Side-chain requirements of a minibinder for a Pseudomonas PqqD family protein

The site on this Pseudomonas PqqD family protein poses a mixed chemical problem. Its strands expose aliphatic and aromatic side chains, its helices add more nonpolar surface, and charged and polar groups lie among them. A binder has to cover the greasy parts without leaving the polar ones unpaired.

Target sequence: MSDITGEATVIRNASVLAAEIGGELVLMSVSQWHYFGLNSVASDIWERLASPVRVDTLCEALVAEYDADIQVIRQDVMELLSKLVSRELIEVQA

Starting binder, 77 residues: DEDEPIYLQERPPEGAYLAIDKDGNLVIQKLIRFRGRDLVFQVILDKNGNVIDYKLLPEPILDDDYDWIYIPPELIQ

The predicted pose of the binder on its target:
Amino acid sequence: MSDITGEATVIRNASVLAAEIGGELVLMSVSQWHYFGLNSVASDIWERLASPVRVDTLCEALVAEYDADIQVIRQDVMELLSKLVSRELIEVQA
Amino acid sequence: DEDEPIYLQERPPEGAYLAIDKDGNLVIQKLIRFRGRDLVFQVILDKNGNVIDYKLLPEPILDDDYDWIYIPPELIQ
Repeated sequence: MSDITGEATVIRNASVLAAEIGGELVLMSVSQWHYFGLNSVASDIWERLASPVRVDTLCEALVAEYDADIQVIRQDVMELLSKLVSRELIEVQA
Repeated sequence: DEDEPIYLQERPPEGAYLAIDKDGNLVIQKLIRFRGRDLVFQVILDKNGNVIDYKLLPEPILDDDYDWIYIPPELIQ
């Protein structure tokens, strides 16, 4: 079963705290006392998830921002989003 | 490490420091490691458990006016 499609809408979990250092983010889940680091590209994606966004729209914005291959962007975005869902850092809306 | 979009949590060397501040808020200084640096993620909770502030610190800042309790990493869930 596919977990996330390009038509899905994602949003960051409101209970996750994010603090910036050196252009990167450290996330803290206050419910579980777990923390995670995001590199600069993942941090940019995280900030774009402040409001609900369709995965396709996110990918298109990143292609424009980084002047990158859409297929590479989609693969990297899907991989990141899957990890964020598995860590309960974002929510998927149907 | 830099090539990965997300880092796994690393167990901090000393866990966390907790105290109640002068206003009755719970101050939590969670020890973390980020990119090989030892840092502190400070969270302040009000009496109802709501987060009212948080930030990264370069090291624990344990105000002498407060009674700090250390929670070892084995006791943090």

All structures and effects on binding described here are computed, not measured. Each round makes one or two replacements in the parent, the best design so far, and is judged against it.

Round 1. I32V shortens a residue in the binder's third strand that rests on target Y35. The predicted outcome is a wash, and the parent stays. Valine still reaches Y35, so the extra methyl group of isoleucine appears dispensable.

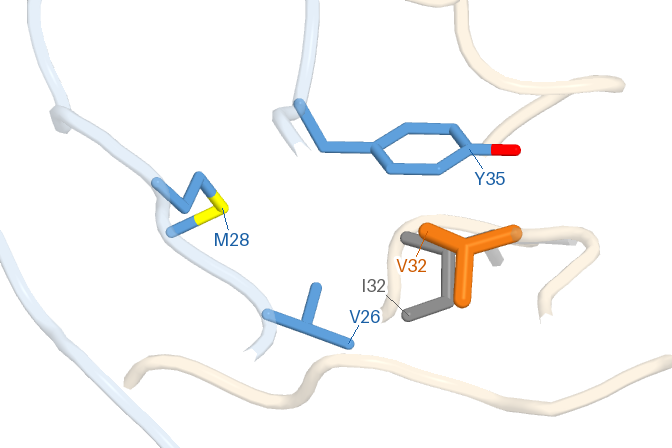
I32V beside target V26, M28 and Y35, with the old side chain gray, the new one orange and target residues blue. Each close-up shows one of several predicted models, with close polar atoms joined by dashes; the text follows the consensus of the predictions, so the two can differ.

Round 2. Y7F removes the hydroxyl from a binder loop residue that lies against target G37 and pairs with its backbone. The computed call is better, and Y7F enters the parent. F7 now sits against target N39 and hydrogen-bonds to it through the backbone. The loop may settle more comfortably there, although a similar backbone pairing appears in round 1 without benefit.

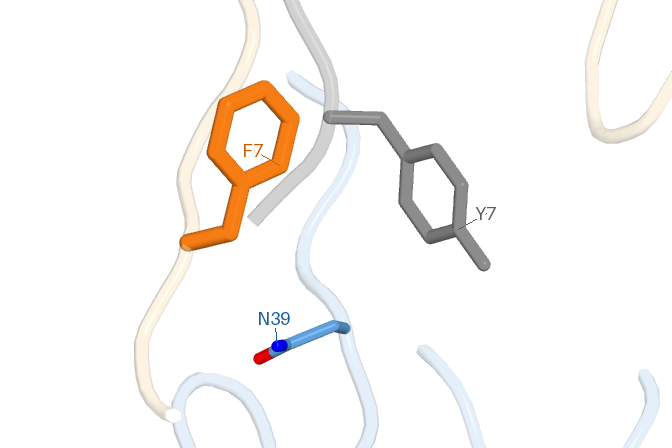
Y7F near target N39, with the old binder laid onto the new pose.

Round 3. V51S puts a small polar group at a binder loop position that contacts target L17. The variant is predicted to hold the target far less tightly and is dropped. No reliable bound arrangement emerges. Serine is probably a poor cover for the leucine, though an effect on the binder's own fold is also possible.

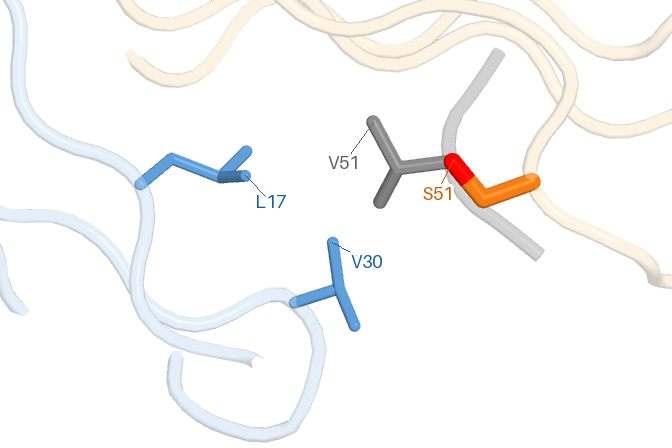
V51S laid onto the parent's pose, near target L17 and V30.

Round 4. P13W/I76Y places large aromatics at two binder loop positions that both touch target W33. With this pair, expected affinity falls sharply, so the parent stands. Both new residues contact W33, and W13 pairs with its backbone, but binder K30 loses its packing there and binder Y54 loses a hydrogen bond to target A18. Crowding is plausible, but neither replacement can be blamed individually.

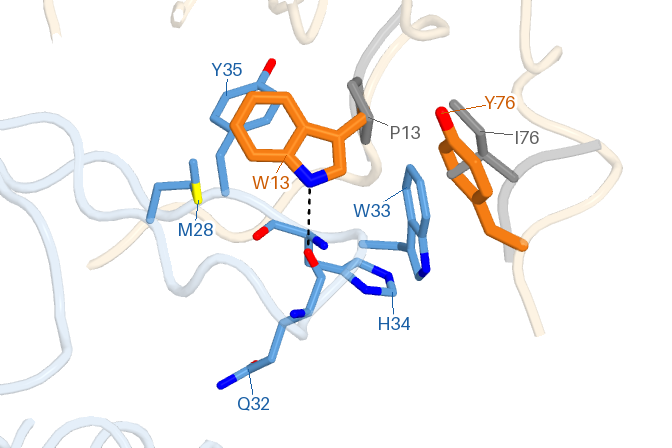
P13W/I76Y with target M28, Q32, W33, H34 and Y35.

Round 5. R33H/L45M alters two binder strand residues: R33 makes a backbone hydrogen bond to target Y35, and L45 only grazes target V30. Modelled binding is much worse than the parent's, and the pair is discarded. The complex has no dependable placement, and these modest original contacts do not explain so large a loss.

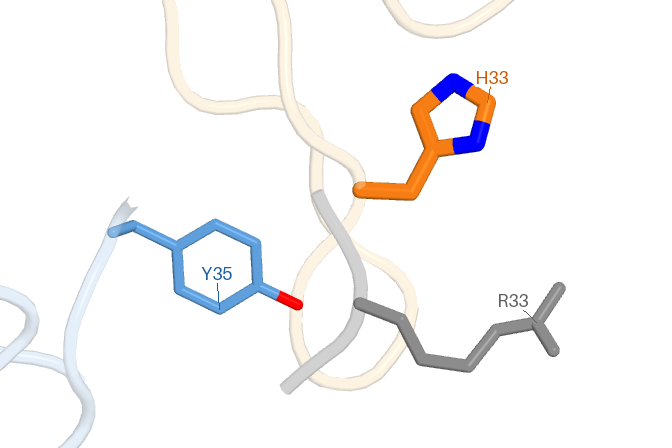
R33H beside target Y35.

Round 6. E10D/I32T changes the binder's first and third strands. E10 touches target H34 and F36, hydrogen-bonds to H34 and forms a salt bridge with target R87, while I32 rests on target Y35. The predicted result is a large loss, and neither is kept. The binder shifts: D10 retains F36 and R87 but loses H34, and T32 finds no stable partner. Shorter reach, added polarity or both could be responsible.

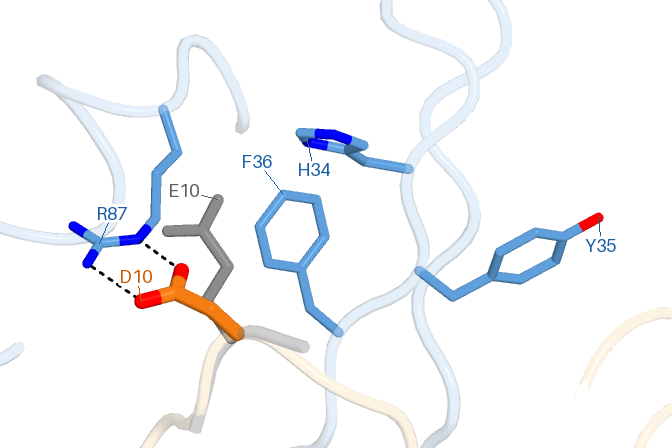
E10D among target H34, Y35, F36 and R87.

Round 7. R35P replaces a binder loop arginine that forms a salt bridge with target E24. The computed verdict is worse, leaving the parent unchanged. Proline makes no lasting target contact, and binder F34 also loses touch with E24. The missing charge is a likely cause, perhaps compounded by a stiffer loop.

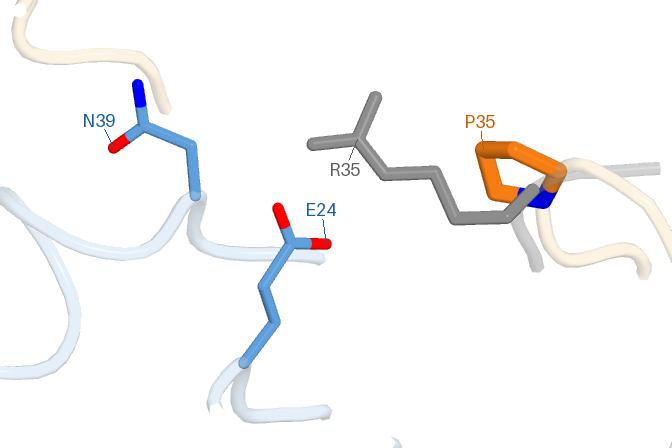
R35P near target E24 and N39.

Round 8. F34K exchanges a ring in the binder's third strand, nestled against target I21, E24, V26 and G37, for a flexible cation. Predicted binding is far weaker, and the replacement is rejected. No credible complex results. Despite the nearby glutamate, this patch is mostly nonpolar and probably needs the ring's broad hydrophobic face.

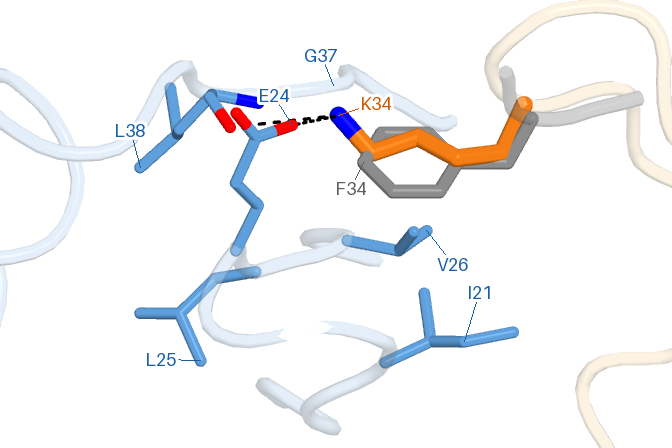
F34K with target I21, E24, V26 and G37.

Round 9. P13G strips the ring from the binder loop proline lying on target W33. Affinity is expected to fall, so proline stays. Glycine gains backbone hydrogen bonding to W33 but no longer packs against it. The new bonding apparently cannot repay the loss of proline's shape and rigidity.

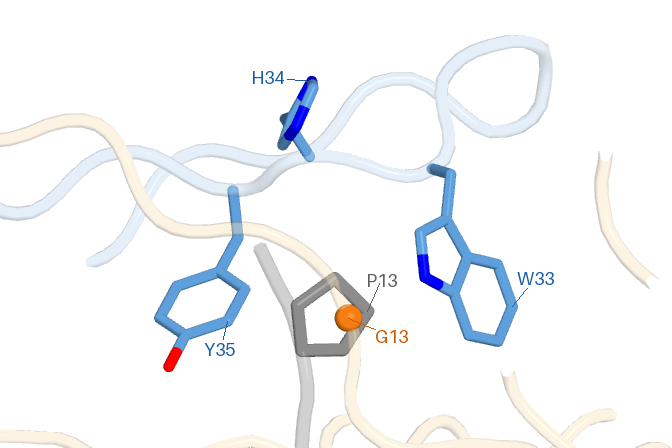
P13G beside target W33, H34 and Y35.

Round 10. P12K replaces the neighbouring binder proline, which just brushes target H34 and Y35. The modelled interface improves on the parent's, and P12K is carried forward. K12 lies against H34, as binder P13 now does, while binder L8 reaches target K83 and binder E10 gains a salt bridge with it. The lysine makes no salt bridge itself, so the benefit may come from letting this segment reseat.

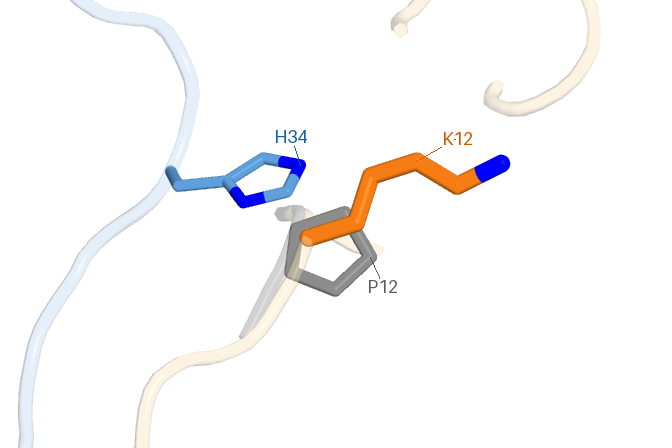
P12K next to target H34.

Round 11. E10Y removes a binder strand carboxylate that pairs with target K83 and R87, hydrogen-bonds to target H34 and touches target F36. The prediction is a loss, and glutamate is retained. Tyrosine still contacts H34, F36 and R87, but both salt bridges and the hydrogen bond disappear. Aromatic packing seems a poor substitute for charge here.

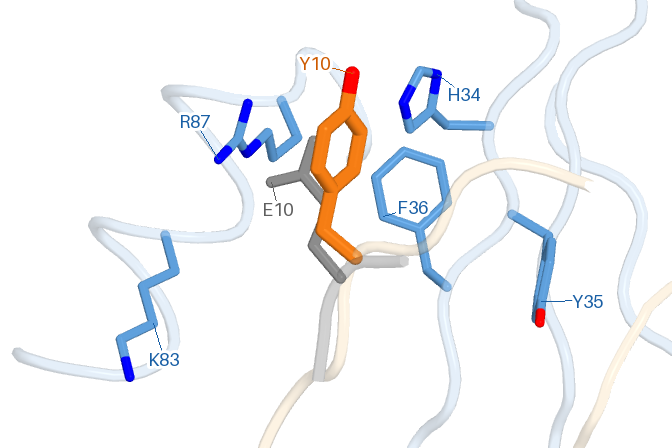
E10Y among target H34, F36, K83 and R87.

Round 12. F7W/L56F enlarges binder F7, which sits on target N39, and binder L56, a fifth-strand residue on target A19 and I21. The computed call is worse, and the parent holds. W7 adds target G37 and L38 and F56 adds target V26, but binder F41 loses A19 and V26. The added bulk may displace existing packing, though the two effects cannot be separated.

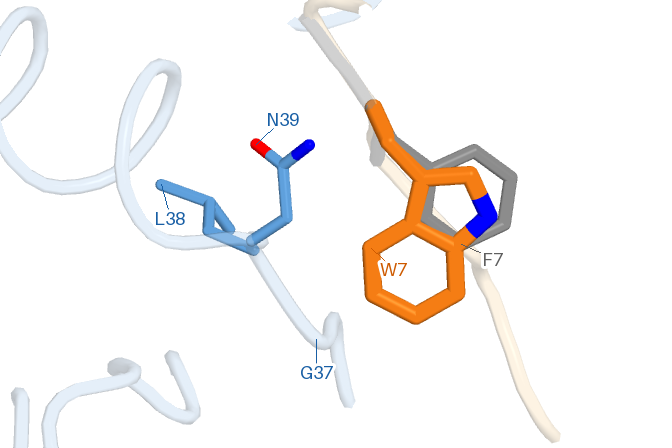
F7W with target G37, L38 and N39.

Round 13. P5I/P13A replaces two binder loop prolines. P5 makes a backbone hydrogen bond to target N39, and P13 lies across target W33, H34 and Y35. The variant is predicted to bind less tightly and is set aside. I5 keeps the bond but adds no packing. A13 pairs with the W33 backbone yet touches only that residue, and binder E10 loses its bond to H34. Reduced coverage may matter, but this pair alone cannot establish that.

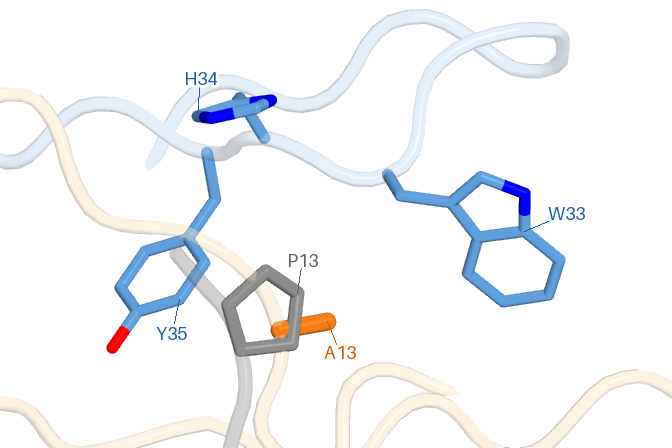
P13A beside target W33, H34 and Y35.

Round 14. P5F puts an aromatic ring at the binder loop position whose contact is that backbone bond to target N39. Expected affinity rises, making this the new parent. F5 preserves the bond and reaches target V41, Y66 and I73. It probably gains by covering a hydrophobic patch on which neither proline nor isoleucine packs.

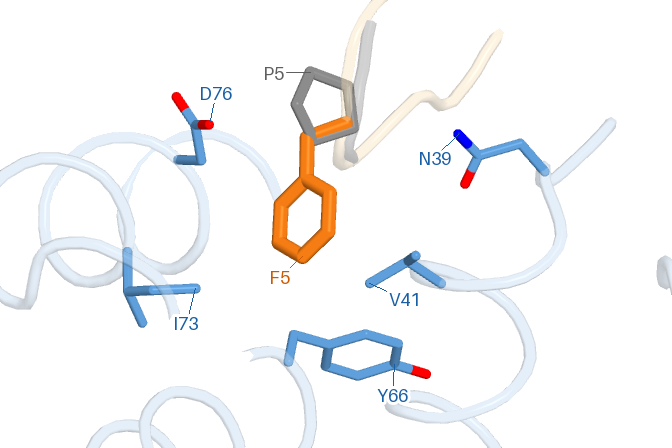
P5F with target N39, V41, Y66 and I73.

Round 15. I32T/L56V shrinks two binder strand residues, I32 on target Y35 and L56 on target A19 and I21. Modelled binding is worse than the parent's, so neither is adopted. T32 still touches Y35, but V56 falls short of I21, and binder V43 loses target L17. Thinner hydrophobic cover is a reasonable explanation, with each replacement's share unknown.

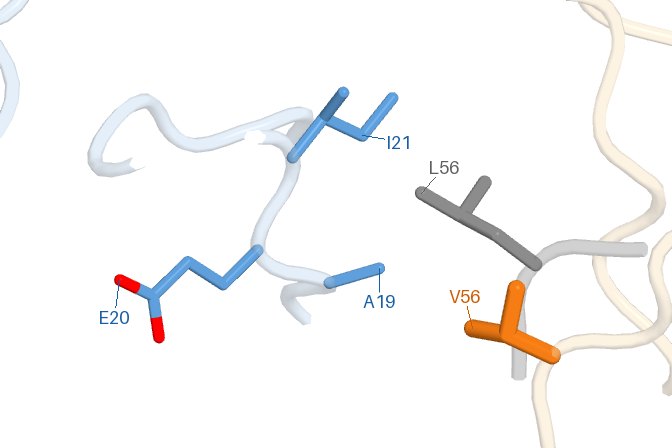
L56V near target A19, E20 and I21.

Round 16. P13A, now alone, trims the binder proline spanning target W33, H34 and Y35. The predicted outcome is a loss, and the parent is kept. As in round 13, alanine bonds to the W33 backbone but gives up H34 and Y35. Every substitute tried here gains that bond without an improved design, suggesting that proline's fit matters more.

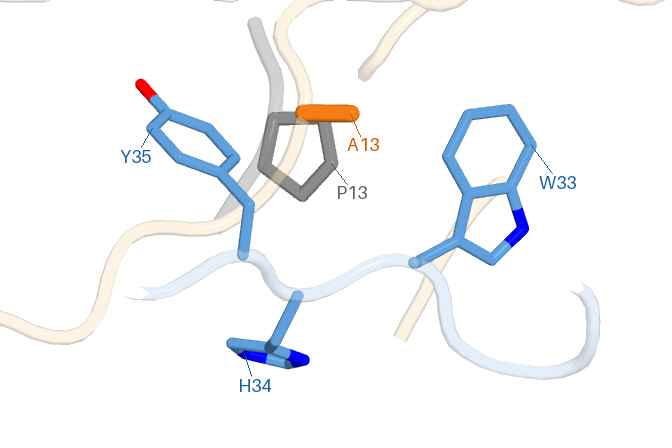
P13A with target W33, H34 and Y35.

Round 17. R35K swaps cations at the binder's loop salt bridge with target E24. The computation finds essentially no difference, and arginine stays. Lysine keeps the bridge and also lies against E24 and target I21. Taken with round 7, this suggests that either positive side chain will serve.

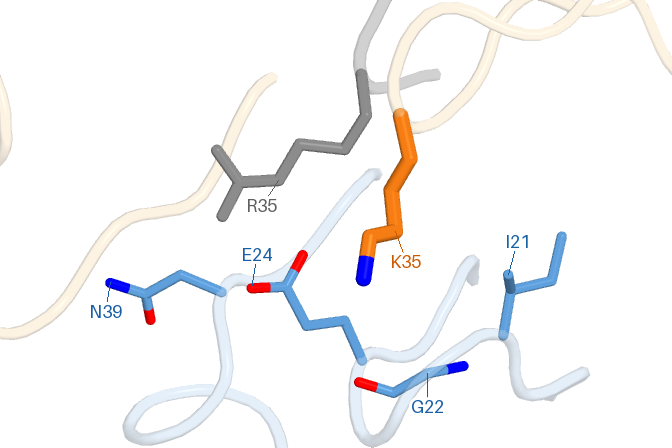
R35K near target I21 and E24.

Round 18. L8I/K30M changes two binder strand residues. L8 contacts target L38, L80, K83 and L84, while K30 lies on target M28 and W33 and hydrogen-bonds to the target backbone at Q32 and W33. The pair is predicted to tighten binding and joins the parent. I8 trades L84 for target F36. M30 keeps the packing without the hydrogen bonds, and binder I28 gains contact with W33. A better nonpolar fit is plausible, but neither replacement is tested alone.

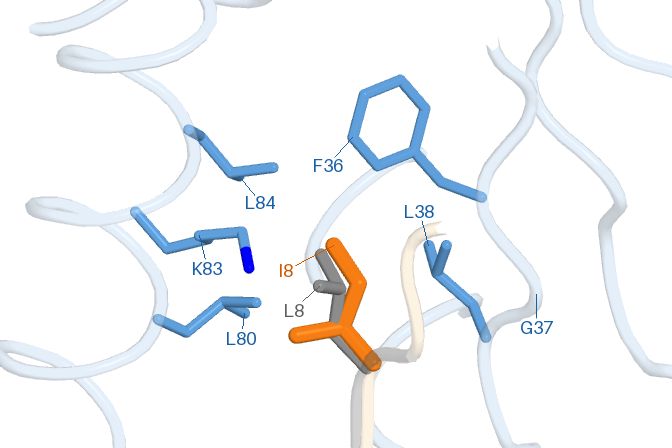
L8I among target F36, L38, L80, K83 and L84.

The best design overall carries P5F/Y7F/L8I/P12K/K30M. It is predicted to bind far better than the start, with a confidently modelled interface.

Final binder: DEDEFIFIQERKPEGAYLAIDKDGNLVIQMLIRFRGRDLVFQVILDKNGNVIDYKLLPEPILDDDYDWIYIPPELIQ

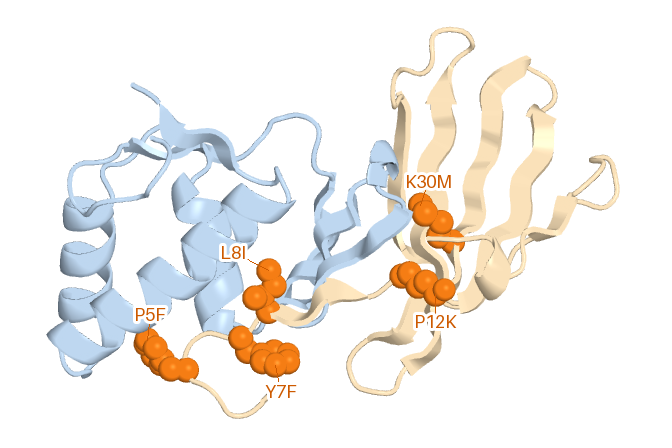
The final complex, with the target pale blue, the binder pale orange and side chains that differ from the start as orange spheres.

The predictions favor hydrophobic cover in two regions. Toward the target's helices, binder position 5 does best with phenylalanine against target V41, Y66 and I73, supported by aliphatic residues at 6 and 8 and phenylalanine at 7. On the target's strands, they favor keeping binder F34 over target I21 and V26, and binder V51 on target L17. Binder F41, Y54 and L56 complete that cover, although none is tested alone. Position 32 accepts isoleucine or valine, and methionine at 30 is favored in combination with I8.

Among the charged and loop positions, the predictions favor binder E10 facing target K83 and R87, arginine or lysine at binder 35 facing target E24, lysine at binder 12 and proline at binder 13. They argue against polar side chains at binder 34 and 51, against removing the salt bridges, and against giving up P13 for a backbone hydrogen bond. Extra bulk looks useful where it reaches uncovered nonpolar surface, whereas both paired enlargements at already packed positions are predicted to weaken binding.